# Reshaping a nanobody's interface with acyl-CoA thioesterase

The target is acyl-CoA thioesterase from Eubacteriales, possibly a single domain of it: MLKHKHDFEVQGYELDSFNHVNNAVYLNYLESARWNFFKDHGYLEFMMSERIYPVVIEAHIKYIRELKIFNKCTIETVWDIESNYIIANHNIRNKDTGLKVAKSTVKMALVSEEKIIQDIPENLKNKIKKTI

Starting nanobody, numbered sequentially along the chain: QVQLQESGGGLVQAGGSLRLSCAASGSISSFNAVGWYRQAPGKQRELVAHSFPYGITLYADSVKGRFTISRDNAKNTVYLQMNSLKPEDTAVYYCNARTFSILAPIKDYWGQGTQVTVSS

Backbone model:
């Protein structure tokens, strides 16, 4: 299992008219964490060259605490593989309080341009399953 | 149907700067990757820069530190700021946009290209 950290701070444009972060915005924070993981591990280059794209099949999210402007958070993601799927287990935590904010599991497949599910490349599989 | 229109190409002396623009007829926020490729005569088209969601960027090694990609979602426009230009940057520059979604066809969109010529 591979661990990744991504930090963010809630901005004013992310709030609704009640000064709360809308529940859909939580999914955007999680997506940002996955894109940063792809960047940090050289998978952006791979996607563009091989034309194999990660697509979300399922997402489950539990909302634990609301977020307000300027809250500073960390997303810890534990990456795993289940069969031919890539699994991201996300935990959002408030950095100042240490309290849990949300928990999510996102299931992804790699697809070709024809939307055919592809086998996970051996180098990516080895990185994700390289558990210490 | 999305159309991409490049502008800002031209002739510039080595060491100079140019800014390319790519205007989209649809929302660029709906694309998973938008960016720039280039093709010099007798060479294959190569990646220059891509912009991904959440401020993520990718640059070719040959342009890193000299070129900057940005986007303005309100104007549906992608920019390529090219500084410290070299004769080897001479090429036709193409705007590219891609979508990938399980619910819709995966599609590439290409502009017609704009010529950049860097004189020595």
């Amino acid at each position: 299992m591979l661990k990744h950290k991504h930090d963010f701070e809630v901005q004013g444009y992310e709030l609704d008219s009640f000064n709360h972060v809308n529940n859909a915005v939580y999914l955007n924070y999680l997506e940002s964490a996955r894109w940063n993981f792809f960047k940090d591990h050289g998978y952006l280059e791979f996607m563009m060259s091989e034309r194999i794209y990660p697509v979300v099949i399922e997402a489950h999210i539990k909302y634990i605490r609301e977020l307000k402007i300027f809250n500073k958070c960390t997303i810890e993601t534990v990456w795993d593989i289940e069969s031919n799927y890539i699994i991201a287990n996300h935990n959002i935590r408030n950095k100042d309080t240490g309290l849990k904010v949300a928990k999510s599991t996102v299931k992804m497949a790699l697809v070709s341009e024809e939307k055919i599910i592809q086998d996970i490349p051996e180098n990516l599989k080895n990185k994700i399953k390289k558990t210490i | 149907q999305v159309q991409l229109q490049e502008s800002g190409g031209g002739l510039v002396q080595a060491g100079g700067s140019l800014r390319l623009s790519c205007a989209a007829s649809g929302s660029i926020s709906s694309f998973n990757a938008v960016g720039w490729y280039r093709q010099a005569p007798g060479k294959q088209r190569e990646l220059v820069a891509h912009s991904f969601p959440y401020g993520i960027t990718l640059y070719a090694d040959s342009v890193k530190g000299r070129f900057t990609i940005s986007r303005d979602n309100a104007k549906n426009t992608v920019y390529l700021q090219m500084n410290s230009l070299k004769p080897e940057d001479t090429a036709v520059y193409y705007c590219n946009a891609r979508t990938f979604s399980i619910l819709a066809p995966i599609k590439d969109y290409w502009g017609q290209g704009t010529q950049v010529t860097v004189s020595s």

All structures and binding outcomes here are computational estimates, and none has been measured.

## 1. What does I106→V do in the binder's CDR3?

Predicted binding is about the same, so the parent sequence stays. Isoleucine rests against target Y53, E113 and K115. The shorter valine keeps Y53 and E113, adds target V111 and S112, and forms a backbone hydrogen bond with S112. Binder S101 and A104 lose their backbone hydrogen bonds to target K115, so gains and losses may cancel.

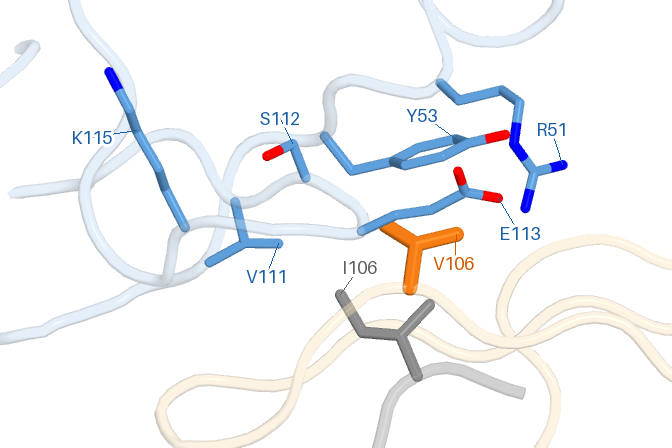
I106→V, with the old side chain gray, the new one orange, and target residues including Y53, S112 and K115 blue. In every panel, a dashed line is a polar contact in that particular model; the discussion ignores those that don't recur across predictions.

## 2. How do I56→G and S101→D fare together?

This mutant is predicted to bind far more weakly and is dropped. In the parent sequence, CDR2's I56 touches target W35, N36 and K39, while CDR3's S101 hydrogen-bonds through its backbone to target K115. The mutant cannot be placed reliably, so its contacts are unknown. Losing a hydrophobic side chain, adding a charge, or both could be responsible.

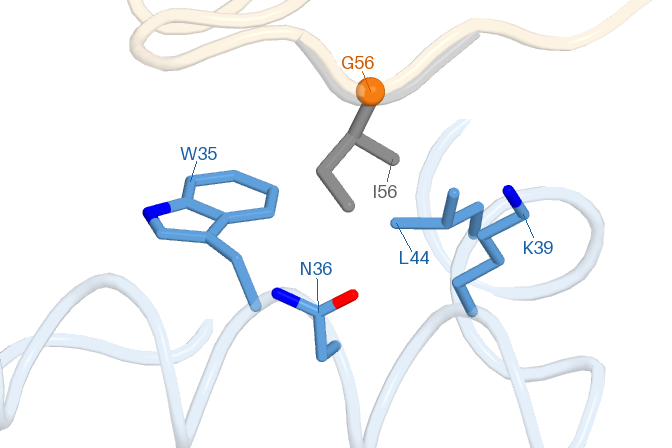
I56→G, overlaid on the parent's pose, beside target W35, N36, K39 and L44.

## 3. What follows from D108→E in CDR3?

The calculation favors this substitution, and it enters the parent sequence. Both acids form a salt bridge with target R51 and lie near the like charge of target E113. Glutamate's extra methylene may allow a better bridge geometry, but the unchanged contacts do not explain the gain.

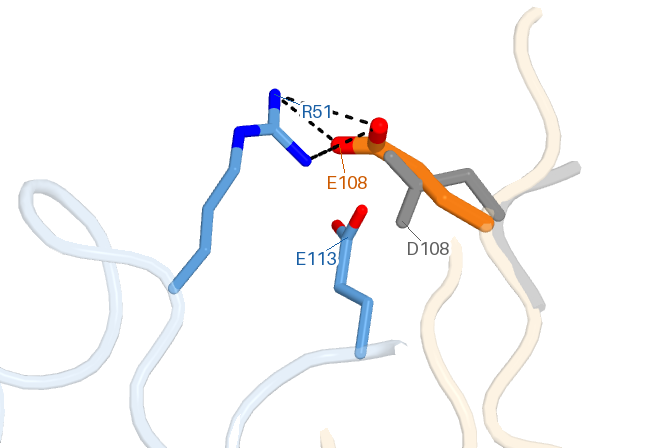
D108→E with target R51 and E113.

## 4. What happens with Y54→R and F100→V?

Computed binding is essentially unchanged, and neither substitution is kept. In CDR2, arginine gives up tyrosine's contact with target W35 and hydrogen-bonds to target S32 instead of E31. In CDR3, valine also loses W35 but retains target Y53.

Binder N32 gains a backbone hydrogen bond to that tyrosine, while binder R98 loses its hydrogen bonds to the target. The new bonds, and a positive charge near E31, may offset the losses.

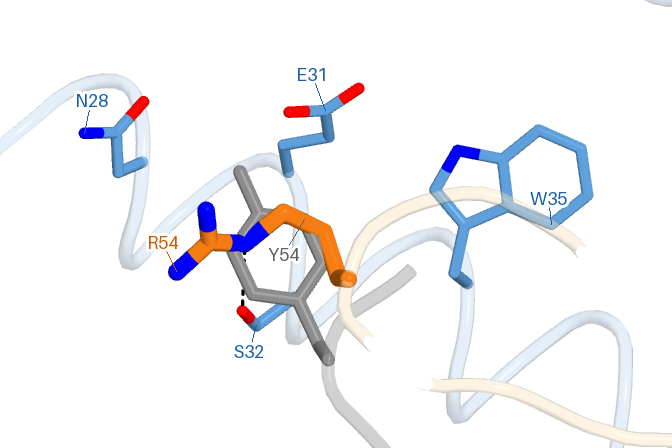
Y54→R beside target N28, E31, S32 and W35.

## 5. How does the binder respond to Y54→F and S101→P?

It is predicted to bind more weakly, so the parent sequence stands. Phenylalanine keeps tyrosine's neighbors but lacks the hydroxyl that bonds to target E31. Proline preserves the backbone hydrogen bond to target K115, though neighboring binder I102 leaves target V55 and binder I106 gains a backbone bond with target E113. Either the missing hydroxyl or a stiffer CDR3 could account for the decline.

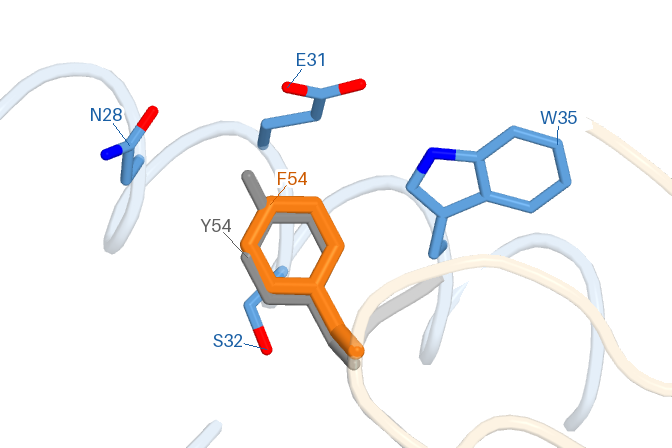
Y54→F with target N28, E31, S32 and W35.

## 6. What is the effect of F52→I with E108→D?

The pair is strongly disfavored by the calculation and is discarded. In CDR2, F52 spans a hydrophobic patch of target W35, L44 and M48, and isoleucine falls short of M48. Binder P53 also loses target W35, and binder R98 stops packing against M48.

Aspartate keeps the salt bridge to target R51 but undoes the favored substitution of mutant 3, so the lost ring is probably not the only cost.

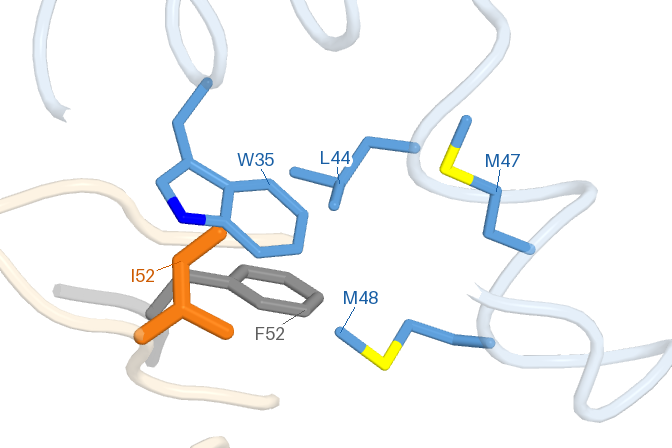
F52→I among target W35, L44, M47 and M48.

## 7. What comes of P53→L and Y54→M in CDR2?

Much weaker binding is predicted, and the parent sequence is retained. Both original residues lie against target W35, and the tyrosine also hydrogen-bonds to target E31. No dependable binding arrangement emerges for the mutant. Replacing a rigid proline and an aromatic ring with flexible side chains might loosen the loop, though there are no contacts to confirm it.

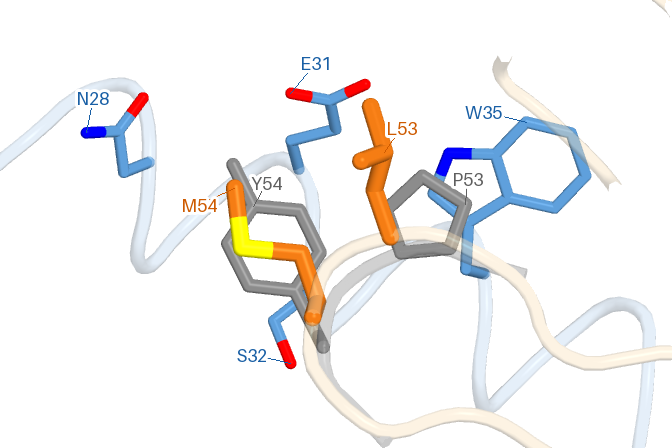
P53→L and Y54→M near target N28, E31, S32 and W35.

## 8. What do R98→L and F100→W do in CDR3?

This mutant is predicted to bind more tightly and becomes the parent sequence. Leucine gives up arginine's hydrogen bonds but stays against target M48 and Y53, and it removes a positive charge near target R51. Tryptophan keeps phenylalanine's contacts with target W35 and Y53, reaches target V111, and hydrogen-bonds to the backbone of target P54.

Elsewhere, binder framework residue L47 meets target M48, while binder S101 and I102 lose their backbone bonds to target K115. Reduced repulsion and a larger ring with a hydrogen-bond donor may both help, but their shares cannot be separated.

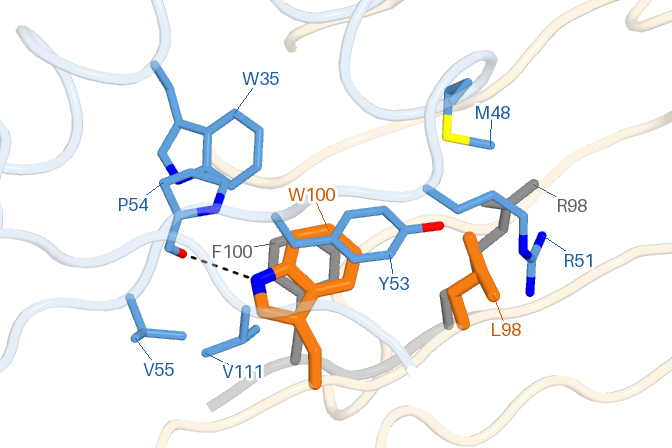
R98→L and F100→W with target residues including W35, M48, R51, Y53 and P54.

## 9. How does Y54→D combine with I106→V?

The calculation strongly disfavors this mutant, which is set aside. Aspartate hydrogen-bonds to target S32 but loses tyrosine's hold on target E31 and W35. Valine keeps isoleucine's partners and adds target V111.

Since I106→V alone was neutral in an earlier parent sequence, aspartate is the likelier cause. It removes the ring and brings a negative charge toward the acidic E31.

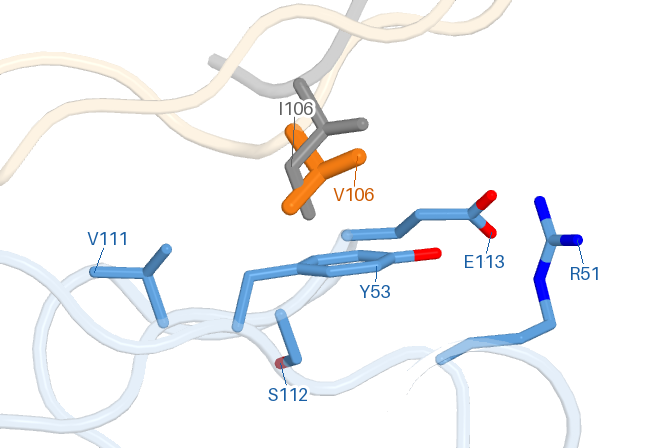
I106→V beside target R51, Y53, V111, S112 and E113.

## 10. What results from Y54→A and L58→H in CDR2?

Predicted binding is far weaker, and both substitutions are left behind. The parent's Y54 engages target E31, S32 and W35, and its L58 leans on target L44 and E45. The mutant's position on the target is too uncertain to assign contacts. Alanine removes the ring and its hydroxyl, while histidine puts a polar group in leucine's place, and either could matter.

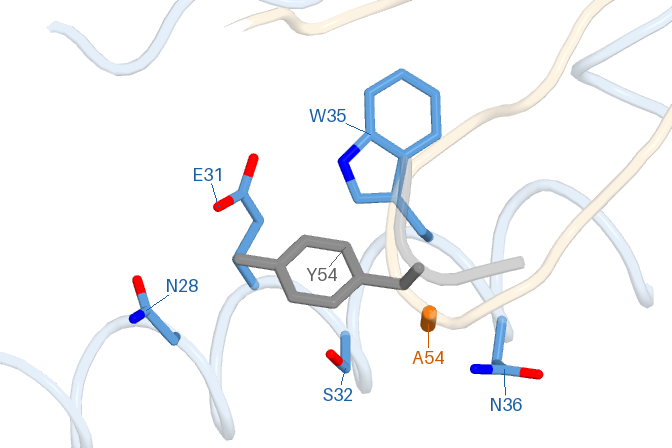
Y54→A near target residues including E31, S32 and W35.

## 11. Do I102→L and P105→G in CDR3 change the prediction?

The mutant is predicted to bind more tightly, and both substitutions join the parent sequence. Leucine stays on target V55 and exchanges target I57 for I116, while binder W100 loses target V111. Neither proline nor glycine at binder position 105 touches the target consistently.

Leucine's shape may suit this hydrophobic spot, or glycine may let the loop settle more comfortably. The contacts alone do not decide between them.

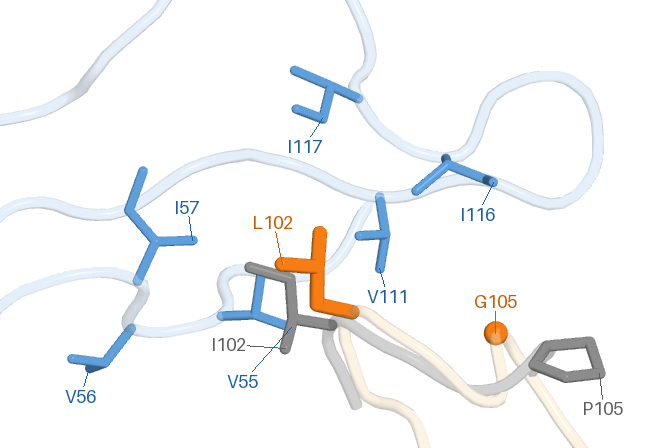
I102→L and P105→G with target residues including V55, I57, V111 and I116.

## 12. Where do F52→N and L58→A lead?

They lead to much weaker predicted binding and are not adopted. Where phenylalanine covers target W35, L44 and M48, the small, polar asparagine only grazes W35. Alanine still meets target L44 and E45, with less surface to offer than leucine.

Binder P53, L98 and L102 also lose target W35, M48 and V55, respectively. Poorer hydrophobic packing probably outweighs a new backbone hydrogen bond from binder T57 to target K39.

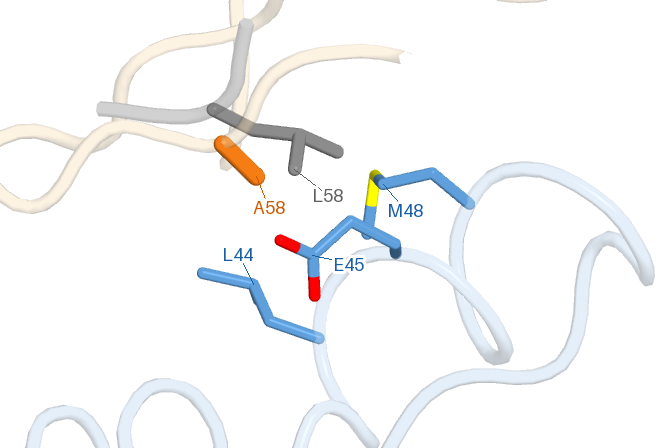
L58→A beside target L44, E45 and M48.

## 13. How does the calculation treat N32→Q with I56→V?

It has no clear preference, so the parent sequence continues. In CDR1, asparagine only brushes target W35, and glutamine makes no lasting contact. In CDR2, valine preserves isoleucine's contacts with target W35, N36, K39 and L44, suggesting that a smaller branched hydrophobic side chain suffices there.

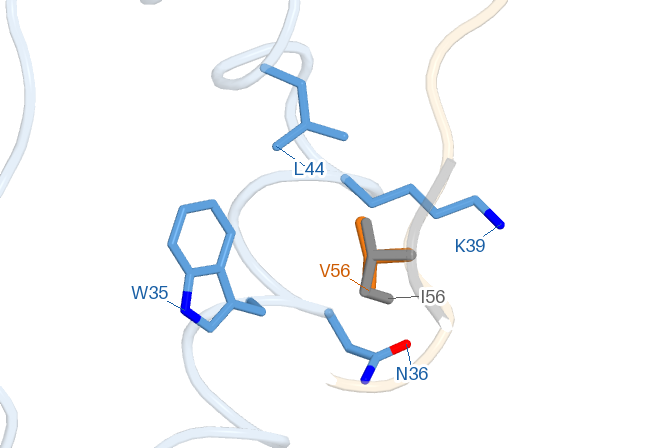
I56→V with target W35, N36, K39 and L44.

## 14. What happens when CDR2 takes H50→Y and P53→I?

Modelled binding stays about level, and neither is carried forward. Tyrosine touches target M48 just as histidine does. Isoleucine keeps proline's contact with target W35 and adds target E31. Binder Y54 loses W35 while binder W100 regains target V111, which may amount to an even trade. Proline itself appears dispensable here, at least in this pairing.

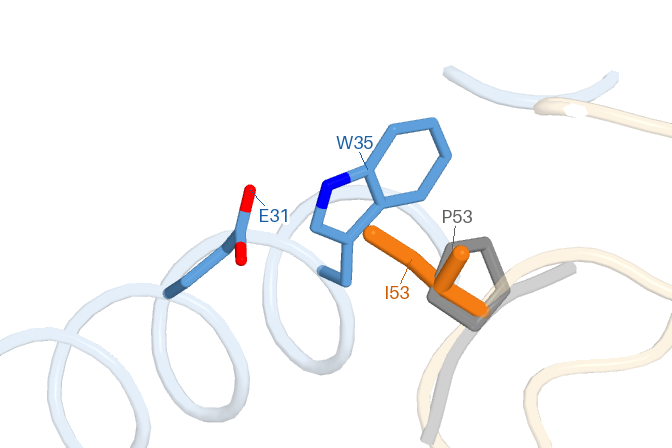
P53→I next to target E31 and W35.

## 15. What does L98→V do in CDR3?

The mutant is predicted to bind about as tightly as the parent sequence, which keeps its leucine. Valine holds target Y53 but no longer reaches target M48. Binder A33 picks up that methionine, possibly compensating for the shorter side chain.

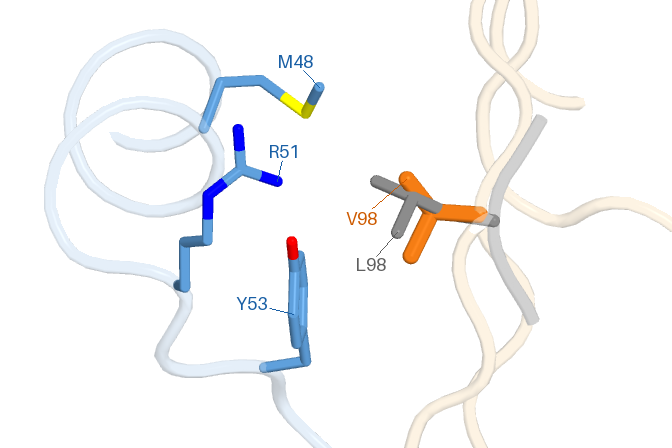
L98→V with target M48, R51 and Y53.

## 16. How do Y54→P and L102→T fare?

They are disfavored by the calculation, leaving the parent sequence in place. Proline still touches target E31, S32 and W35 but cannot supply tyrosine's hydrogen bond to E31. Threonine remains against target V55 and I116, bringing a hydroxyl to a hydrophobic spot.

Binder I56 also loses target N36 and L44, and binder L98 loses target M48, although binder T57 gains a backbone bond to target K39. Either substitution could underlie the decline.

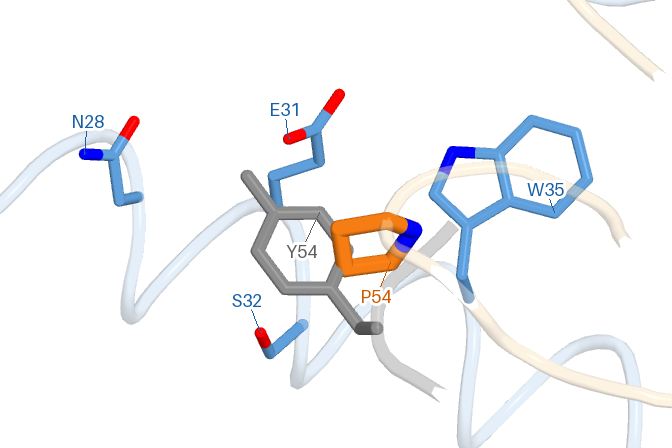
Y54→P beside target N28, E31, S32 and W35.

## The resulting design and what the target wants

The best design is mutant 11, which carries R98→L, F100→W, I102→L, P105→G and D108→E, all in CDR3. It is predicted to bind far more tightly than the starting nanobody, and its interface is modelled with confidence.

Final sequence: QVQLQESGGGLVQAGGSLRLSCAASGSISSFNAVGWYRQAPGKQRELVAHSFPYGITLYADSVKGRFTISRDNAKNTVYLQMNSLKPEDTAVYYCNALTWSLLAGIKEYWGQGTQVTVSS

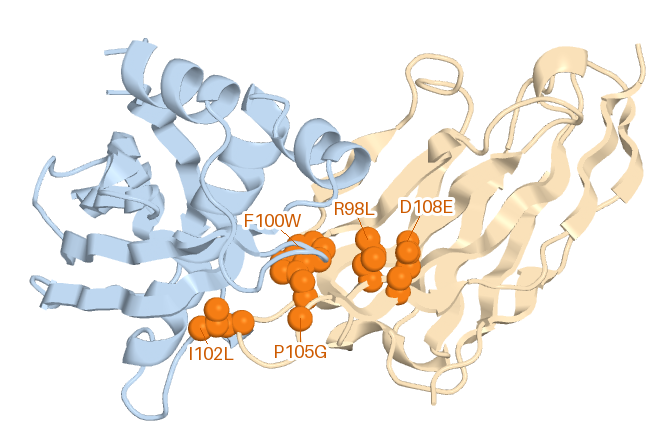
The final complex, with the target pale blue, the binder pale orange, and side chains that differ from the start as orange spheres.

The predictions favor a CDR2 that covers the target's helical surface around W35, L44 and M48. That means an aromatic ring at binder position 52, isoleucine or valine at 56, and leucine at 58. Tyrosine suits binder position 54, where it both packs and hydrogen-bonds to target E31, though arginine is tolerated in one pairing.

In CDR3, the predictions favor leucine or valine at 98 against target Y53, tryptophan at 100 reaching the backbone of target P54, and leucine at 102 together with glycine at 105. Isoleucine or valine serves at 106, and glutamate is preferred to aspartate at 108, opposite target R51.

The calculation disfavors mutants that lose the ring at binder position 52, strip 56 to glycine, or put an acid or a small side chain at 54. These warnings come from paired substitutions, so each is less certain than the overall preference for covering the target's hydrophobic patches while complementing the charges around them.